Mutating a nanobody against an Escherichia coli fructose-like EIIA protein

The target, the PTS system fructose-like EIIA component: MAALTASCIDLNIQGNGAYSVLKQLATIALQNGFITDSHQFLQTLLLREKMHSTGFGSGVAVPHGKSACVKQPFVLFARKAQAIDWKASDGEDVNCWICLGVPQSGEEDQVKIIGTLCRKIIHKEFIHQLQQGDTDQVLALLNQTLSS

The starting nanobody: QLQLVESGGGLVQPGGSLRLSCEASGFTFSVLNLYWYRQAPGKQRELVAFIKNDGTTNYADSVKGRFTISRDNAKNTVYLQMNSLRPEDTAIYYCVTSFSLLGEEYFYWGKGTPVTVSS

Folding the sequences together gives this model.
Amino acid sequence: MAALTASCIDLNIQGNGAYSVLKQLATIALQNGFITDSHQFLQTLLLREKMHSTGFGSGVAVPHGKSACVKQPFVLFARKAQAIDWKASDGEDVNCWICLGVPQSGEEDQVKIIGTLCRKIIHKEFIHQLQQGDTDQVLALLNQTLSS
Amino acid sequence: QLQLVESGGGLVQPGGSLRLSCEASGFTFSVLNLYWYRQAPGKQRELVAFIKNDGTTNYADSVKGRFTISRDNAKNTVYLQMNSLRPEDTAIYYCVTSFSLLGEEYFYWGKGTPVTVSS
């Protein structure tokens, strides 16, 4: 998986619900050249949320999907000033999204990346840095996390 | 660093009470499921009680009505109030946590605190 660049980070996304947030994440993925079809990827993300919410808790969700429209494994990050309901397991609203996409054959990559994120998200300092960091700080944090 | 630190154990007479505490430092505490396990000398570890992140609780039959688990998310602490203690409650008590992320479950164990119930 290639390192994240600043174009993978959007700290001021808009919208009032899951559809608008996921649509913006798919748009960012398309603009970065990670996917060939933003509508197809959006549908993948929506279907995954319906199976079981990706809301981890403490304001963070991990939307993800495997799709033929994904060219290579990628991670994006988005933050919103006002948190919204994501049906997270701790009942808290979400304002940070770590979005993962993998190709149709990318199941092993998905498991590895999710496992790496799990080991970090449980640390409250990691959550704090996602919530408070600027673009460069969040970018450095995620690249350090995913390269290990 | 992630730590679970148990306290409140000790020596107590039968019929007495103890309150165990476990402080979870470094964790994103609100997402944790929290457990008390115990292990008596020569016996297997057994679950005593748990409290999920949604507040749901459960107790082993042997402690129902005598023990109460609770959590304080503001203090990152889980408690076990142990009343009407019996010699068979003598054990090392372990604080254990778990959380689920995307279908995988992760566990972390404390070092334990000894409880001795004897006259």

The nanobody's CDR1 loop forms backbone hydrogen bonds with target Ile122 and Lys124, while CDR3 lays hydrophobic side chains against target Phe56, His64, Ile114 and Cys118. Numbering runs sequentially along each chain, without an antibody scheme. All structures and binding effects here come from computation, not measurement.

1. Do V31I and G103D undermine what the starting sequence does well? No, they are predicted to build on it, and both enter the parent sequence for the next trial. In a shifted pose, binder Ile31 keeps target Phe56 and trades Gly57 for Ile122. Binder Asp103 forms a salt bridge with target Lys66, where glycine had no steady partner. Either the charge pairing or the hydrophobic contact could explain the gain.

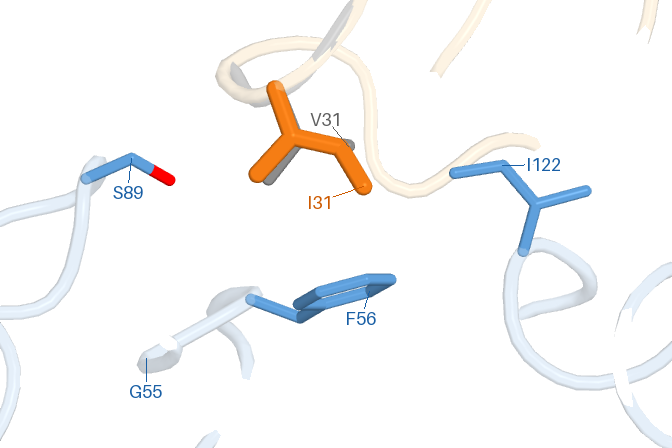
V31I near target Phe56 and Ile122, with the old binder overlaid on the new pose, the old side chain gray, the new orange and target residues blue. Here and below, any dashes link polar atoms that lie close in one sampled model; the discussion ignores those that don't recur across predictions.

2. How would you characterise the impact of T28M and Y106H on the bound state? It is predicted to be greatly destabilised, so the parent stays. Binder Thr28 lay against target Ile122, and binder Tyr106 against target Cys118 and Arg119. The mutant cannot be placed reliably, so contacts cannot show which replacement does the harm.

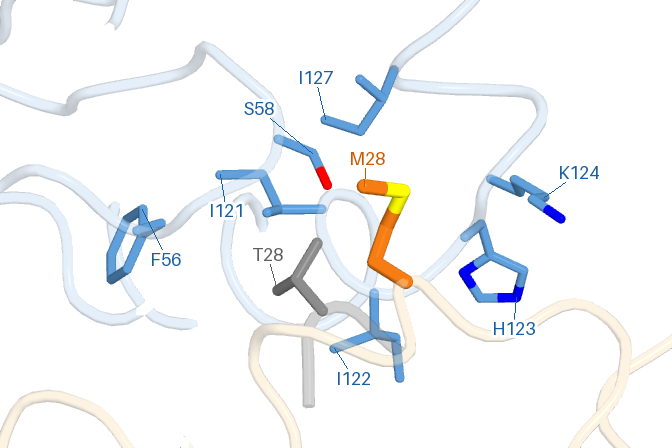
T28M with target Phe56, Ile122 and Lys124.

3. Should we expect F99Y and Y106V to leave binding intact, or change it? Expect a large change for the worse; neither is kept. Binder Tyr99 adds a hydrogen bond to the target Phe56 backbone, and binder Val106 still meets target Cys118 and Arg119. However, the nanobody moves, separating its Ser30 from target Ser89 and its Ile31 from target Phe56. Local gains may be outweighed by losses in another loop.

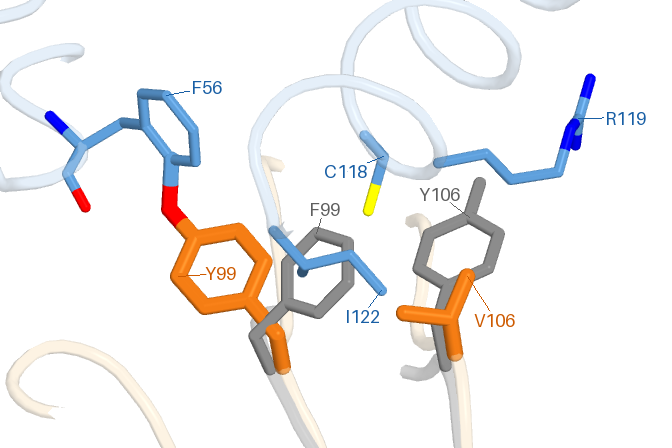
F99Y and Y106V with target Phe56, Cys118, Arg119 and Ile122.

4. Do G26Y and S30N weaken the parent sequence's hold? No, the modelled hold improves, and both carry forward. Binder Tyr26 keeps glycine's backbone bond to target Lys124, while binder Asn30 loses serine's hydrogen bond and only grazes target Ser89 and Asp90. These contacts do not explain the gain, though new ones from binder Phe107 and Tyr108 to target Arg119 may contribute.

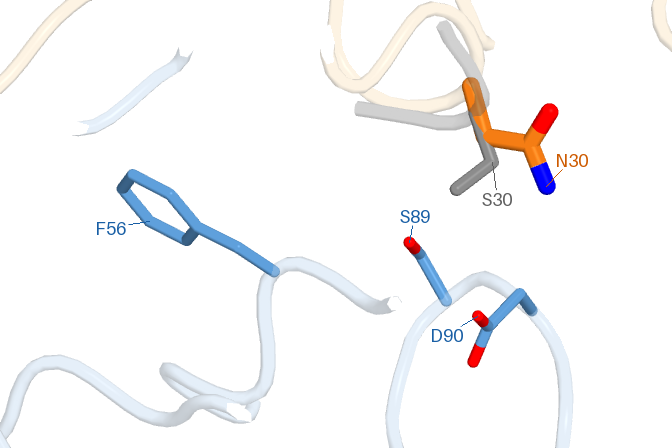
S30N with target Phe56, Ser89 and Asp90.

5. What do L101Y and Y108Q do to the bound state? They sharply destabilise it in the model and are dropped. Binder Leu101 sat among target Val62, His64, Leu100, Cys118 and Ile121; tyrosine reaches the target Thr54 backbone in an altered pose. Binder Gln108 loses tyrosine's contacts with target Arg119 and Ile122. That loss, or excess bulk at 101, could be responsible.

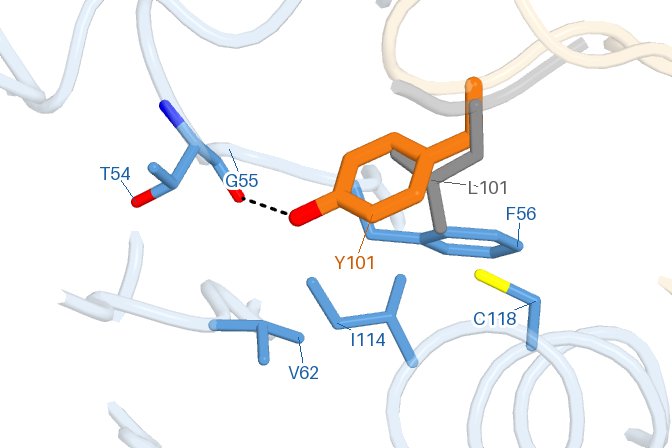
L101Y with target Thr54, Phe56, Val62 and Cys118.

6. Should binding come through T28L and L102Q unchanged? No, it is predicted to become far worse, and the parent stands. Binder Leu102 occupied a largely nonpolar patch including target His64, Leu100, Val102 and Val111, which probably suits glutamine poorly. Binder Leu28 lacks the hydroxyl that threonine offered the target Ile122 backbone. No dependable pose emerges to test either explanation.

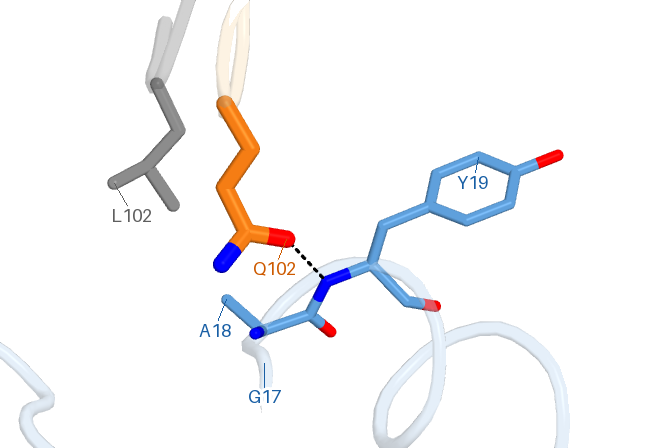
L102Q with target Gly17, Ala18 and Tyr19, the old binder overlaid on the new pose.

7. Do T28M and L102Q undermine the parent sequence? Yes, severely, according to the prediction, and both are discarded. Again the binder has no trustworthy placement. Methionine in place of leucine at 28 fails to rescue the Gln102 design, but since both positions differ from the parent, neither can take the blame alone.

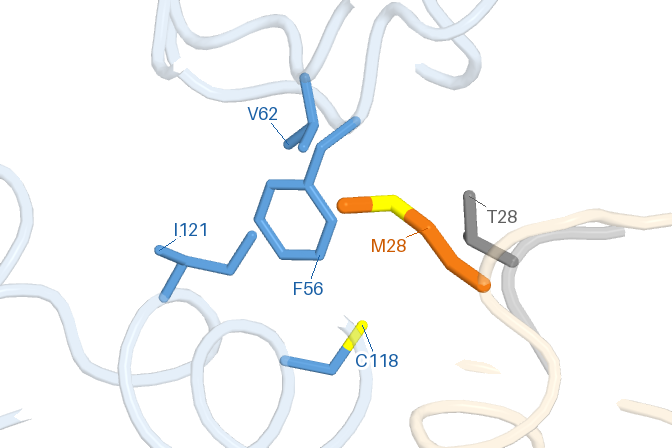
T28M with target Phe56, Val62, Cys118 and Ile121, the old binder overlaid on the new pose.

8. How do T28I and F99Y affect the bound state? It is predicted to be stabilised, and both join the parent sequence. Binder Ile28 keeps the backbone bond to target Ile122 and adds packing against Phe56, Gly57 and Ser58. Isoleucine branches at the beta carbon like threonine, so it may preserve the loop's shape while covering more surface. Binder Tyr99 hydrogen-bonds to the backbone of target Cys118 and Arg119. Its presence here casts suspicion on Y106V in trial 3, although the backgrounds differ.

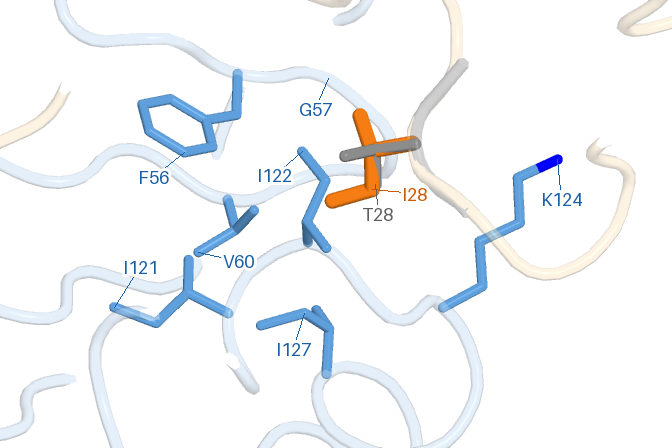
T28I with target Phe56, Gly57 and Ile122.

9. Should we expect Y26G and I28T to alter binding? Expect it to stay about the same, so the parent is retained. Both restored binder residues keep their backbone bonds, to target Lys124 and Ile122 respectively. Thr28 covers less of the target than isoleucine but regains its side-chain bond to the Ile122 backbone, which may compensate.

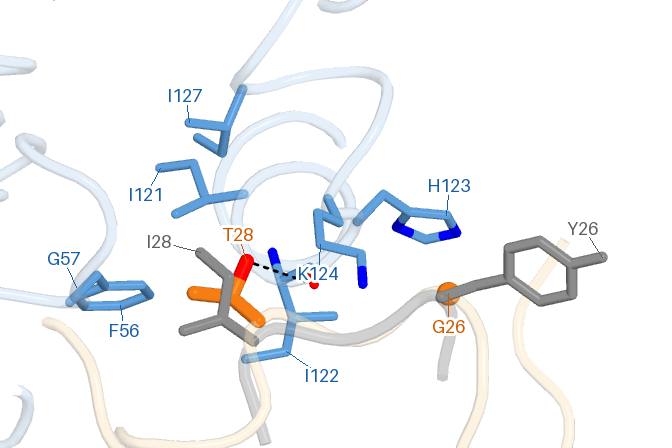
I28T and Y26G with target Phe56, Ile122 and Lys124.

10. Do F27I and I28E undercut what the parent sequence does well? Yes, predicted binding weakens, and neither is kept. Binder Ile27 touches target Ile122 and His123 as phenylalanine did. Binder Glu28 gains a hydrogen bond to target Ser58, but leaves Phe56 and brings its negative charge near target Asp90. Repulsion is a plausible cost, as is the smaller side chain at 27.

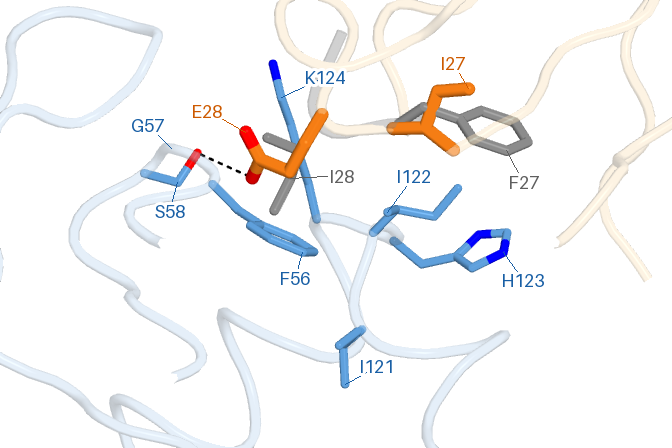
I28E and F27I with target Ser58, Ile122 and His123.

11. What is the impact of Y99W and L102F on the bound state? Its computed stability is essentially unaltered, and the parent remains. Binder Trp99 keeps target Ile122 and the bond to the Cys118 backbone. As the pose shifts, binder Phe102 stays on target His64 but exchanges leucine's other neighbours for Thr54, Val62 and Ile114. The site seems able to accommodate these larger rings by rearranging its contacts.

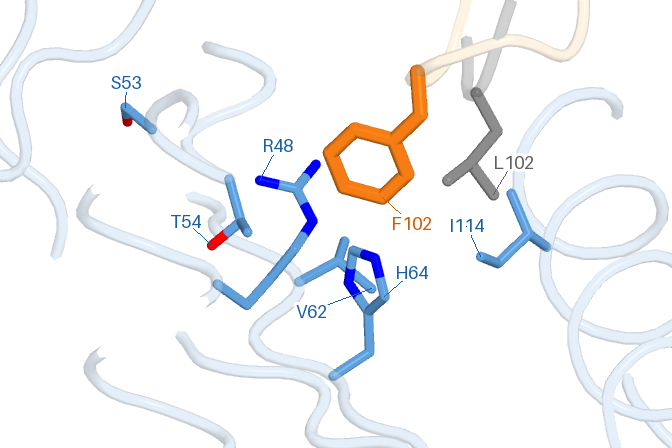
L102F with target Thr54, Val62, His64 and Ile114.

12. Will Y26G and E104V leave binding intact, or change it? They are predicted to change it for the better, and both are adopted. Binder Gly26 needs no side chain to bond with the target Lys124 backbone. Binder Val104 rests on target Val111 as glutamate did, and a nonpolar group plausibly suits that neighbour better, though the pairing leaves the credit uncertain.

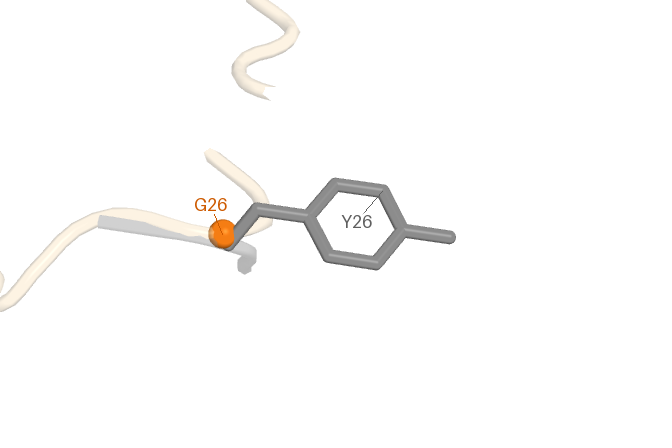
Y26G, with no target residue near enough to be drawn.

13. Do N30S and Y99F undermine the parent sequence? No, the mutant keeps pace in the model, without replacing it. Binder Ser30, like asparagine, hydrogen-bonds to target Ser89, and it also bonds to the Phe56 backbone. Binder Phe99 loses tyrosine's hydrogen bonds but still lies against target Phe56 and Ile122, suggesting that the ring matters more than the hydroxyl.

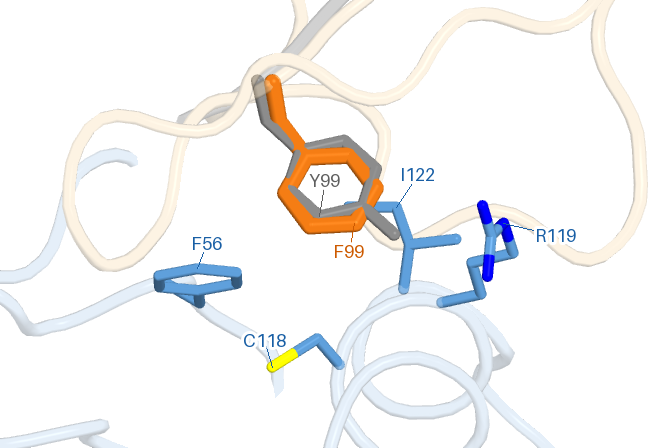
Y99F with target Phe56, Cys118, Arg119 and Ile122.

14. How does the bound state respond to G26E and Y99M? It is predicted to be destabilised, so both are set aside. Binder Glu26 preserves the backbone bond to target Lys124. Binder Met99 retains only target Ile122, losing Phe56 and the bonds to Cys118 and Arg119. A flexible chain seems a poor substitute for a ring here, although the added charge at 26 may also matter.

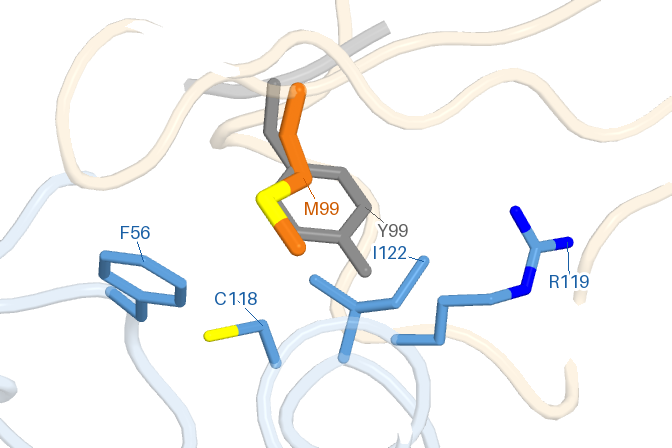
Y99M with target Phe56, Cys118, Arg119 and Ile122.

15. Should we expect I28T and L101I to change binding? Yes, expect it to worsen; the parent stays. Binder Thr28 gives up target Phe56, Gly57 and Ser58, and binder Ile101 loses leucine's contact with target Val62. Because I28T is tolerated in trial 9, the altered branching at 101 is the likelier cause, though it is not tested alone.

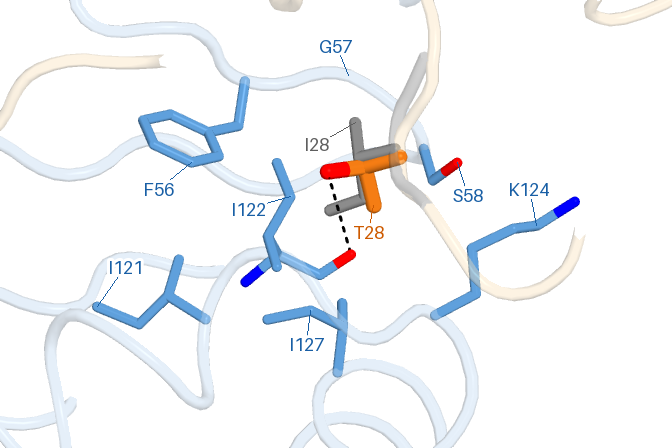
I28T with target Phe56, Gly57, Ser58 and Ile122.

16. Do F27W and L102K erode the parent sequence's fit? Yes, predicted binding is far worse, and neither carries forward. The model settles on no reliable arrangement. Judging from the parent, binder Lys102 would put charge into leucine's largely nonpolar patch beside positive target Lys66, while binder Trp27 might crowd target Ile122.

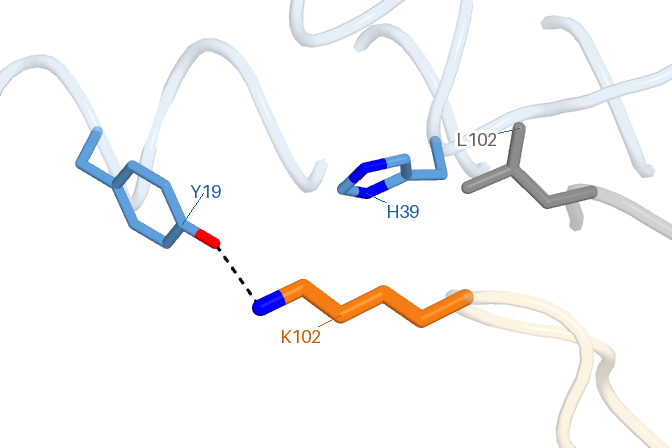
L102K with target Tyr19 and His39, the old binder overlaid on the new pose.

17. How would you describe the effect of I31A and Y106F on the bound state? It is about unchanged in the prediction, and the parent is kept. Binder Ala31 still reaches target Phe56, and binder Phe106 still covers target Cys118 and Arg119. Neither the bulk at 31 nor the hydroxyl at 106 appears essential.

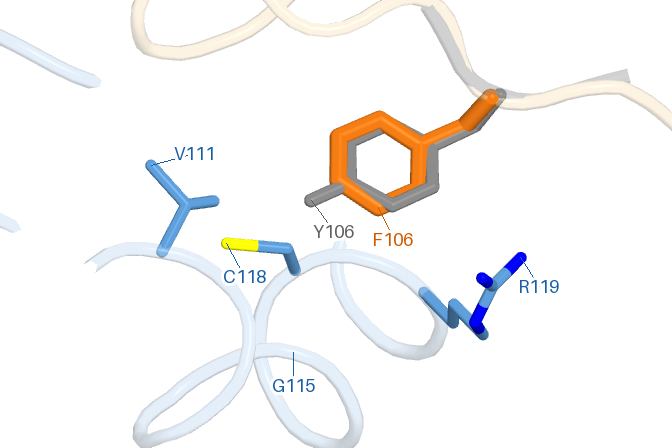
Y106F with target Val111, Gly115, Cys118 and Arg119.

18. Will L102N and D103Y leave binding intact, or change it? They change it greatly for the worse in the model and are dropped. In a shifted pose, binder Asn102 leaves leucine's patch, touching target Phe56 and hydrogen-bonding to Arg48. Binder Tyr103 meets target His52, and the salt bridge to Lys66 is gone. The new contacts apparently cannot repay the lost hydrophobic packing and charge pair.

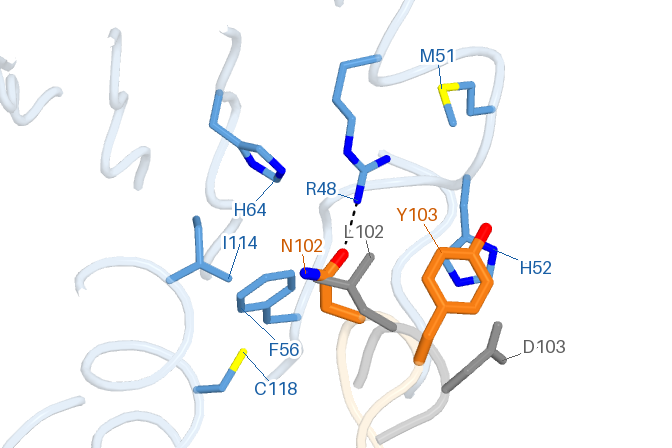
L102N and D103Y with target Arg48, His52 and Phe56.

The best design comes from trial 12 and is predicted to bind far better than the start. It carries T28I, S30N, V31I, F99Y, G103D and E104V: QLQLVESGGGLVQPGGSLRLSCEASGFIFNILNLYWYRQAPGKQRELVAFIKNDGTTNYADSVKGRFTISRDNAKNTVYLQMNSLRPEDTAIYYCVTSYSLLDVEYFYWGKGTPVTVSS

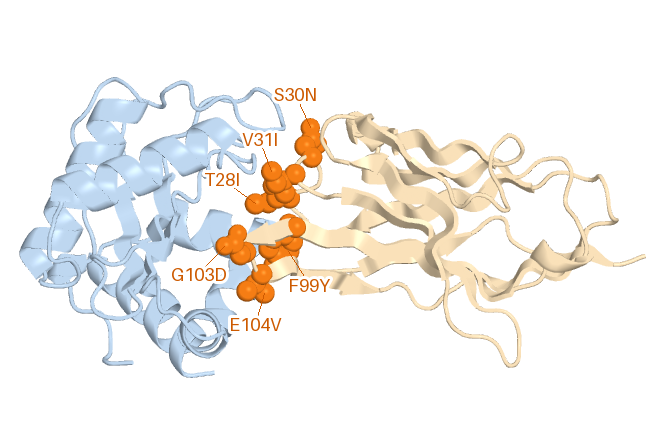
The final complex, with the target pale blue, the binder pale orange and side chains that differ from the start as orange spheres.

The predictions favor a binder whose CDR1 backbone, at 26 and 28, pairs with target Lys124 and Ile122. Binder position 28 does best with beta-branched isoleucine or threonine, while 26, 30 and 31 allow some variety. In CDR3, they favor an aromatic ring at 99 against target Ile122, leucine at 101 near target Val62, leucine or phenylalanine at 102 against target His64, and a ring at 106 over target Cys118 and Arg119. Binder Asp103 opposite target Lys66 and binder Val104 beside target Val111 complete the interface.

The predictions disfavor designs with polar or charged residues at binder position 102, methionine, leucine or glutamate at 28, methionine at 99, tyrosine or isoleucine at 101, and histidine or valine at 106, where tyrosine or phenylalanine serves. Because the mutations come in pairs, each single-position preference remains an inference.